Researcher: The surface this nanobody covers on bacterial 6-carboxy-5,6,7,8-tetrahydropterin synthase is largely helical, bordered by loops and the C-terminal tail.

The target sequence is MYEVTIIKSFSAAHLLTEIGGKCEELHGHNFKVEVTVGADTLTEEGILIDFRLVKKWLKEILDEMDHQHLNDLPFFAGKNPSSENIAYHVYSAMQARAKTSGVAVIRVKVWESESAAVSYSDER

The starting binder is QVQLQESGGGLVQPGGSLRLSCAASGSIDSDTFFGWYRQAPGKQREQVATILFYGSTYYADSVKGRFTISRDNAKNTVYLQMNSLKPEDTAVYYCNADNVRGRFGEDDSWGQGTQVTVSS

Structure prediction before any mutation:
Amino acid sequence: MYEVTIIKSFSAAHLLTEIGGKCEELHGHNFKVEVTVGADTLTEEGILIDFRLVKKWLKEILDEMDHQHLNDLPFFAGKNPSSENIAYHVYSAMQARAKTSGVAVIRVKVWESESAAVSYSDER
Amino acid sequence: QVQLQESGGGLVQPGGSLRLSCAASGSIDSDTFFGWYRQAPGKQREQVATILFYGSTYYADSVKGRFTISRDNAKNTVYLQMNSLKPEDTAVYYCNADNVRGRFGEDDSWGQGTQVTVSS
Repeated sequence: MYEVTIIKSFSAAHLLTEIGGKCEELHGHNFKVEVTVGADTLTEEGILIDFRLVKKWLKEILDEMDHQHLNDLPFFAGKNPSSENIAYHVYSAMQARAKTSGVAVIRVKVWESESAAVSYSDER
Repeated sequence: QVQLQESGGGLVQPGGSLRLSCAASGSIDSDTFFGWYRQAPGKQREQVATILFYGSTYYADSVKGRFTISRDNAKNTVYLQMNSLKPEDTAVYYCNADNVRGRFGEDDSWGQGTQVTVSS
């Protein structure tokens, strides 16, 4: 399988409810998002996919979250906009775009810091 | 299994509007996403719009700002509001359902299609 990885960052605020204790308050973060797409075959031109297209998709998705209060966004309605749920949202939105381009989303990683990341991948 | 039934196609003049509907039944969950695709004579089927369960959307550049996809999860119905229609929007429009956890192309479902014709 061939893979392409694209990395982009965004900045947003979130409030995580039902986390225990006194620290349920609005938090601003710079989130680094890494998306990996893949396929078993290349195009006739010998490439998996144009990196610019994958970058465009990721930019569109992250722009909806950038400089936002994530709790107010409809795709987080009824759930905490945790790094886990951010990763799942990005995965799902990328998969819906990739559907006609001959690639599948393999995994999405979301870092809240240089040392902590959450990853979401296909169950297969 | 998801079964899909489109309706709402027809003949419309340039600049007009149509609203397509897609009634879905069967195994629908929060990982199910829907899309509208179209195919003009002699062309490949192309993605028009996609909507996730929680409302995130994607649009092809050629329809952005003119078309709006929406879903009513209580009725399992997906809509495509098409405004400012142009002759190049003439095609058969297909509803599609797929699952974010499924294999690409193996588990998806398609409606039979509904014709949209934009002509004076």

Modeller: All the structures and outcomes we discuss are computed predictions, not laboratory measurements. Numbering runs sequentially along each chain, without an antibody scheme. Each candidate is compared with the baseline, the best design so far.

Researcher: The binder's F104, in CDR3, rests against target K99. Give me a call on F104D: keep, cut, or indifferent?

Modeller: Cut; predicted binding worsens. No reliable pose emerges, but a short, charged side chain is probably a poor substitute for an aromatic ring here, even near a lysine.

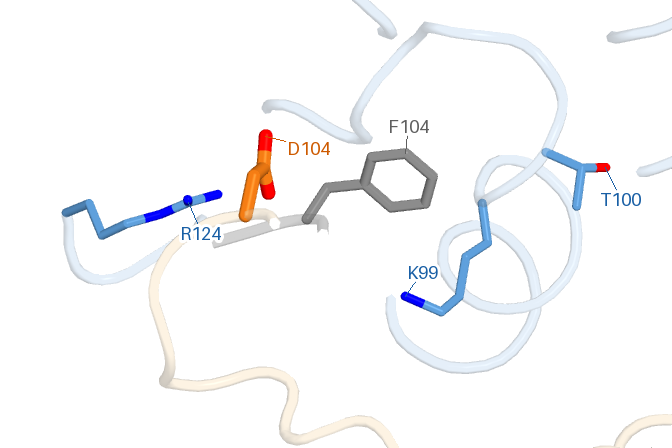
F104D is overlaid on the earlier pose, with the old side chain gray, the new one orange, and target K99, T100 and R124 blue. These views use one predicted model apiece and draw its polar contacts as dashes; a bond that most other predictions lack is treated as absent in the text.

Researcher: R101 in CDR3 hydrogen-bonds to target Y120. True or false: R101W makes the nanobody a weaker binder.

Modeller: True, it is predicted to weaken, and its placement becomes uncertain. Tryptophan presumably cannot reproduce arginine's flexible reach and hydrogen bonding.

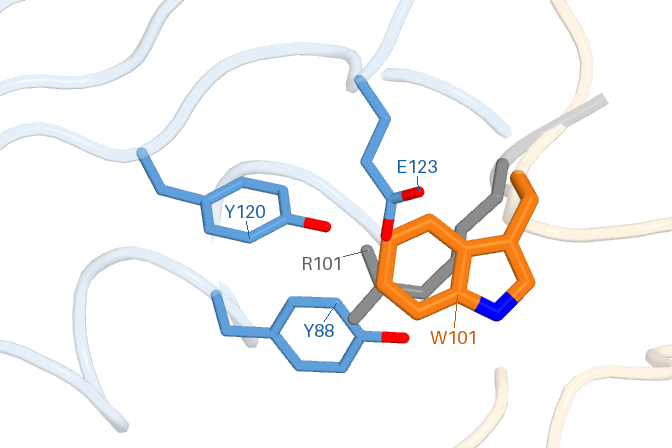
R101W is overlaid on the earlier pose beside target Y88, Y120 and E123.

Researcher: The binder's G102, also in CDR3, grazes target R124. Would you expect G102D to loosen the hold?

Modeller: Yes, the modelled hold loosens, with no dependable pose. Aspartate's charge may not suit this loop, though so faint a contact explains little.

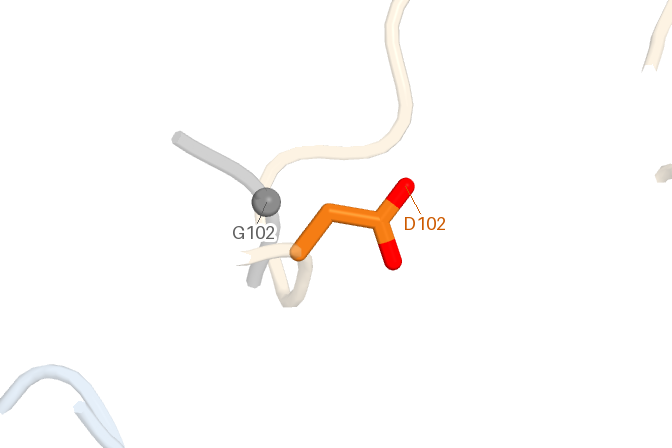
G102D is overlaid on the earlier pose.

Researcher: R103 in CDR3 lies against target R124, positive beside positive. Is R103P one to keep, cut, or shrug at?

Modeller: Cut; computed binding worsens and the pose is unresolved. Proline removes the repulsion, but losing arginine's packing and constraining the backbone probably cost more.

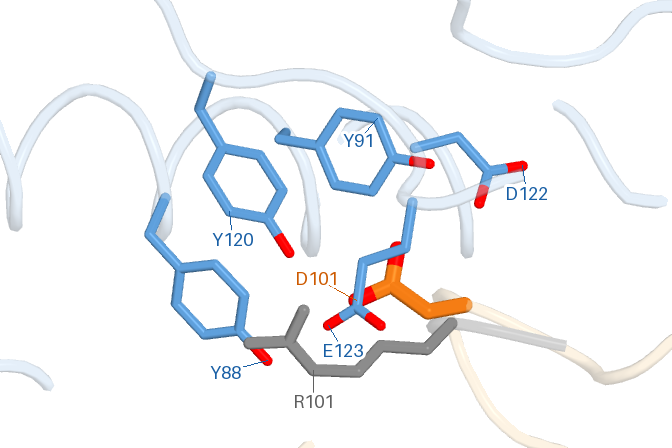
R101D, a separate mutation, is overlaid on the earlier pose.

Researcher: That calls for a correction of order: R101D comes before R103P, on the same starting baseline. It reverses the charge of the binder arginine that bonds to target Y120. True or false: it weakens binding.

Modeller: True, by prediction, and no trustworthy pose remains. Aspartate is probably too short, and cannot donate a side-chain hydrogen bond as arginine does.

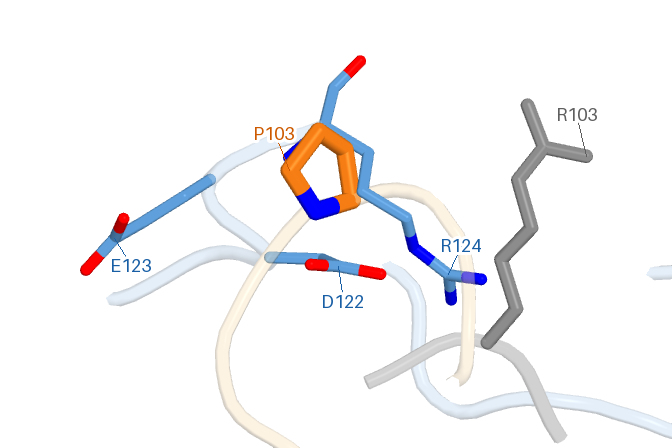
R103P is overlaid on the earlier pose beside target D122, E123 and R124.

Researcher: Back at the binder's G102, with its glancing contact to target R124, would you expect G102H to loosen the hold?

Modeller: No, the predicted hold tightens, and this becomes the baseline. Histidine only brushes target Q95 and D122, so direct contacts hardly explain the gain. It does suggest that aspartate's problem is chemistry more than size.

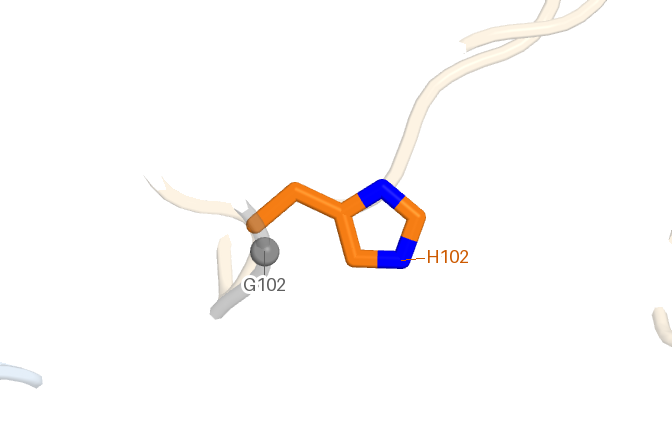
G102H is shown in close-up.

Researcher: N96, at the base of CDR3, lightly touches target K99. Your call on N96E: keep, cut, or indifferent?

Modeller: Cut; predicted binding worsens sharply, leaving no reliable pose. The binder's D98 and D108 already pair with that lysine in the starting design, so another acid may crowd them with negative charge.

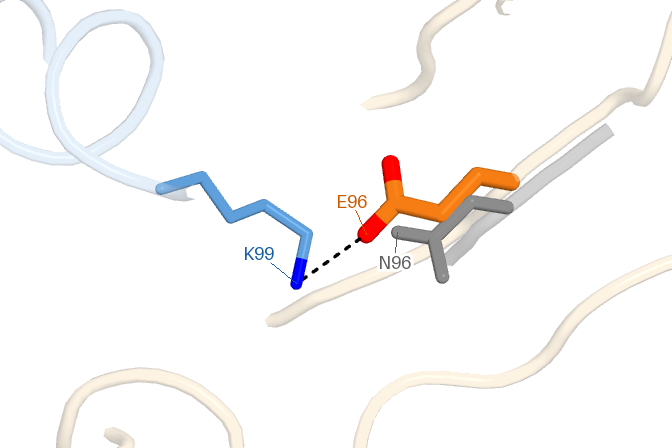
N96E is shown with target K99.

Researcher: F33 in CDR1 sits against target A96 and K99. True or false: F33V makes a weaker binder.

Modeller: True, much weaker in the prediction, and the pose is uncertain. Valine is still hydrophobic, but probably too short to cover the small alanine and the lysine's hydrocarbon stem on this helix.

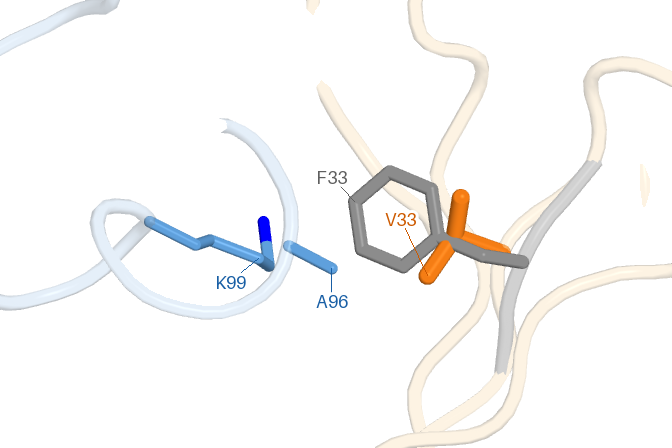
F33V is overlaid on the earlier pose beside target A96 and K99.

Researcher: The binder's F104 now leans on target V103 and A104. Would you expect F104Y to loosen the hold?

Modeller: No, the modelled hold is about unchanged, so phenylalanine stays. Tyrosine makes no consistent target contact, and the contacts do not explain why that costs nothing. The position seems to tolerate another aromatic better than an acid.

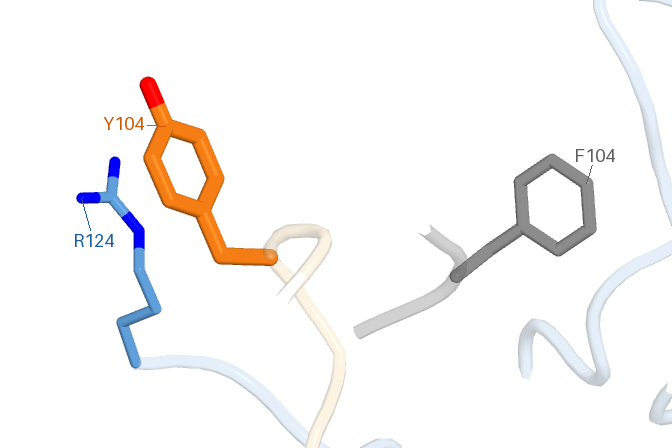
F104Y is shown with target R124, with the old binder overlaid on the new pose.

Researcher: F33Y adds a hydroxyl to the CDR1 ring covering target A96 and K99. Keep, cut, or indifferent?

Modeller: Keep; predicted binding improves, and it joins G102H in the baseline. Tyrosine covers the same residues, while the binder's R103 gains packing against target A104 and a hydrogen bond to the backbone of target D122. The ring preserves the reach valine lacks, and the benefit may come indirectly, through CDR3 settling differently.

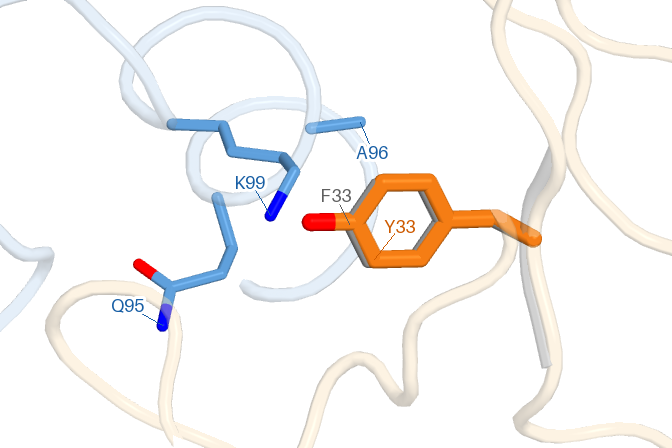
F33Y is shown with target Q95, A96 and K99.

Researcher: On this baseline, the binder's R101 hydrogen-bonds to target Y120 and also packs and forms a salt bridge with target D122. True or false: R101D weakens binding here.

Modeller: True, computed binding is far weaker, with no credible pose. An acid would give up the salt bridge and face another acid, which may explain why the penalty is larger than before.

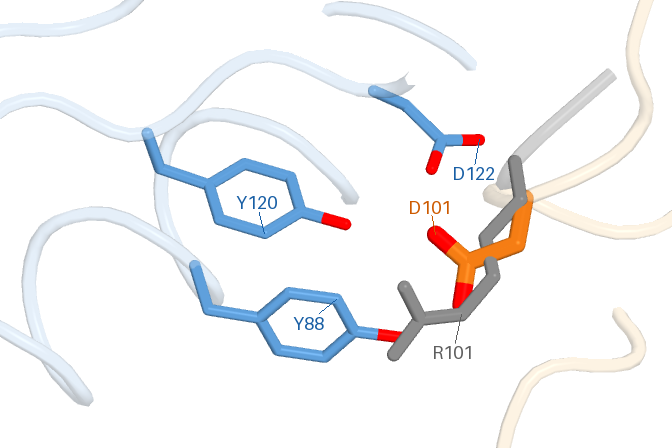
R101D is overlaid on the earlier pose beside target Y88, Y120 and D122.

Researcher: T57 in CDR2 just skims target R97. Would you expect T57I to loosen the hold?

Modeller: No, it is predicted to tighten it, so the baseline takes T57I. The isoleucine's backbone hydrogen-bonds to target R97. Its side chain cannot make such bonds, so it may help by positioning the main chain.

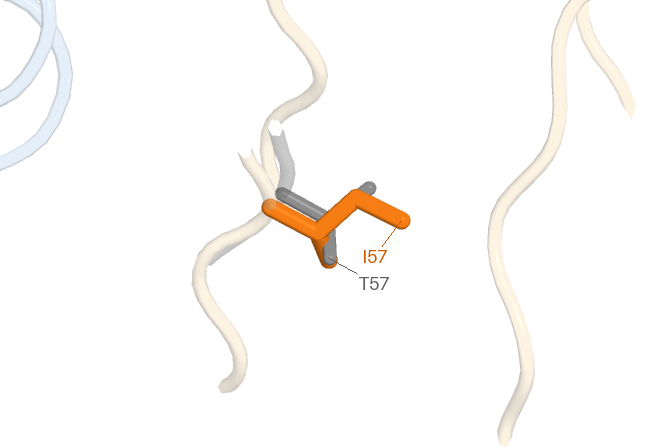
T57I is shown in close-up.

Researcher: With the binder's I57 making that backbone bond to target R97, give me a call on I57H: keep, cut, or indifferent?

Modeller: Cut; modelled binding worsens. Histidine only grazes target E64 and R97, the bond disappears, and the binder's R101 loses its packing against target D122. A branched, fully nonpolar side chain may hold this backbone better than either histidine or threonine.

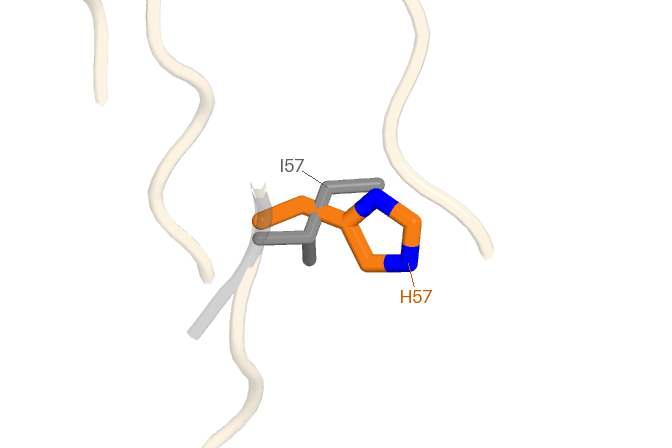
I57H is shown in close-up.

Researcher: E106 in CDR3 has no persistent contact with the target. True or false: E106R makes a weaker binder.

Modeller: False, it is predicted to bind more strongly and becomes the baseline. The new arginine only brushes target R124. Elsewhere, the binder's H102 gains packing against that residue while losing a backbone hydrogen bond to target Q95, and the binder's R103 settles against target I106 and E123. The gain probably comes from a rearranged loop, since the arginine forms no salt bridge to the target.

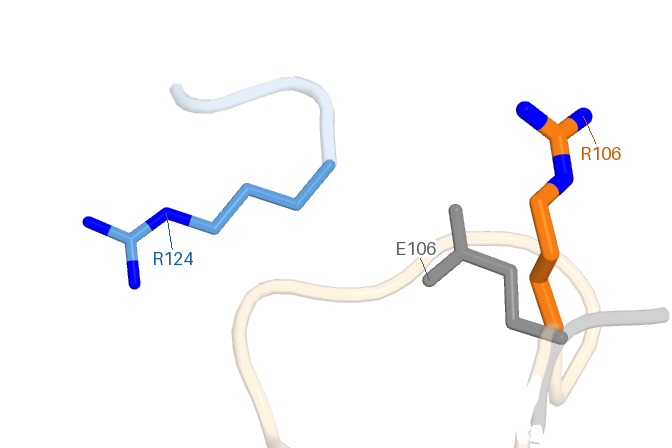
E106R is shown with target R124.

Researcher: Its CDR3 neighbour D107 also lacks a stable target contact. Would you expect D107G to loosen the hold?

Modeller: No, the computed hold is about the same, and the baseline stands. Glycine makes no lasting contact either. The binder's R101 loses its hydrogen bond to target Y120, which suggests that this bond is not the whole of that arginine's value.

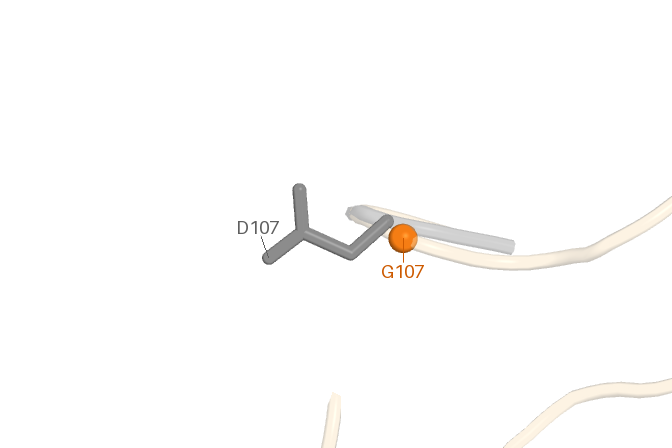
D107G is shown in close-up.

Researcher: S56 in CDR2 nestles against target F75. For S56I, is it keep, cut, or indifferent?

Modeller: Cut; predicted binding worsens greatly. Isoleucine reaches target F75 and H89, the binder's H102 regains its backbone bond to target Q95, and its R103 meets target D122. But the binder's L52 comes off target A93, its V100 loses a backbone bond to target Q95, and its R101 stops packing against target D122. The added bulk probably shifts the binder away from more valuable contacts.

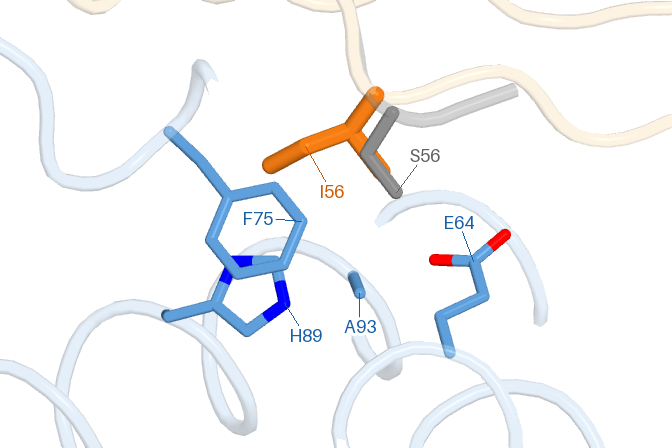
S56I is shown with target E64, F75, H89 and A93.

Researcher: G105 in CDR3 scarcely reaches target K99. True or false: G105A weakens binding.

Modeller: False; predicted binding barely shifts, so glycine stays. Alanine packs against target K99 and the binder's Y54 gains contact with target F75, while the binder's F104 loses contact with target G102. These changes may cancel out.

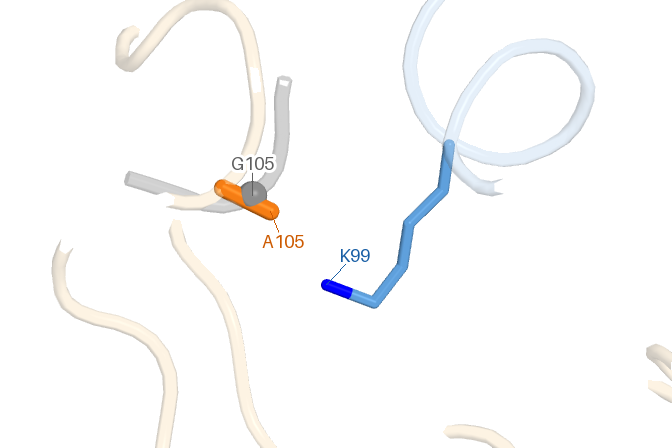
G105A is shown with target K99.

Researcher: Which design comes out best overall?

Modeller: The one carrying F33Y, T57I, G102H and E106R. It is predicted to bind far better than the start, with a confidently modelled interface.

Its sequence is QVQLQESGGGLVQPGGSLRLSCAASGSIDSDTYFGWYRQAPGKQREQVATILFYGSIYYADSVKGRFTISRDNAKNTVYLQMNSLKPEDTAVYYCNADNVRHRFGRDDSWGQGTQVTVSS

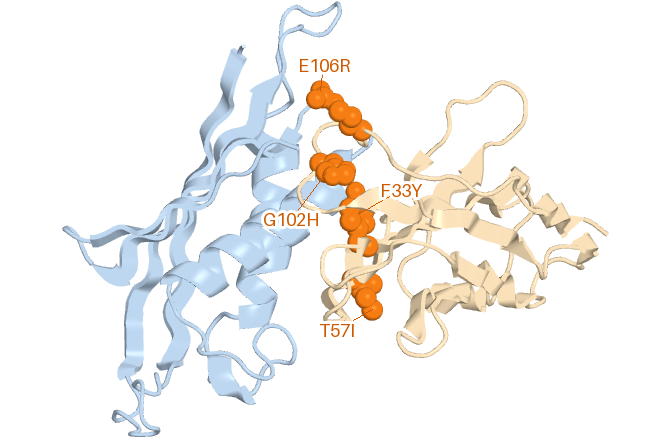
The whole final complex is shown with the target pale blue, the binder pale orange, and side chains that differ from the start as orange spheres.

Researcher: So what does this target want from a binder?

Modeller: The predictions favor close coverage of the target helix bearing S92, A93, A96 and K99. Binder position 33 does best with an aromatic ring, tyrosine ahead of phenylalanine. The binder's Y37, L52, Y58 and V100 add packing along and beside that helix, and its D98 and D108 pair with target K99, though no candidate tests those residues.

Toward the target's tail, they favor arginines at binder positions 101 and 103, which end up paired with target D122 and E123 respectively, along with histidine at 102 and an aromatic at 104. They also favor isoleucine at binder position 57 and arginine at 106, apparently for how these position the backbone and neighbouring residues.

They disfavor acids at binder positions 96, 101, 102 and 104, even where a positive target residue is nearby, as well as tryptophan at 101, proline at 103 and valine at 33. At binder position 56 they favor small serine over bulkier isoleucine, whose extra local contact comes with losses across the interface.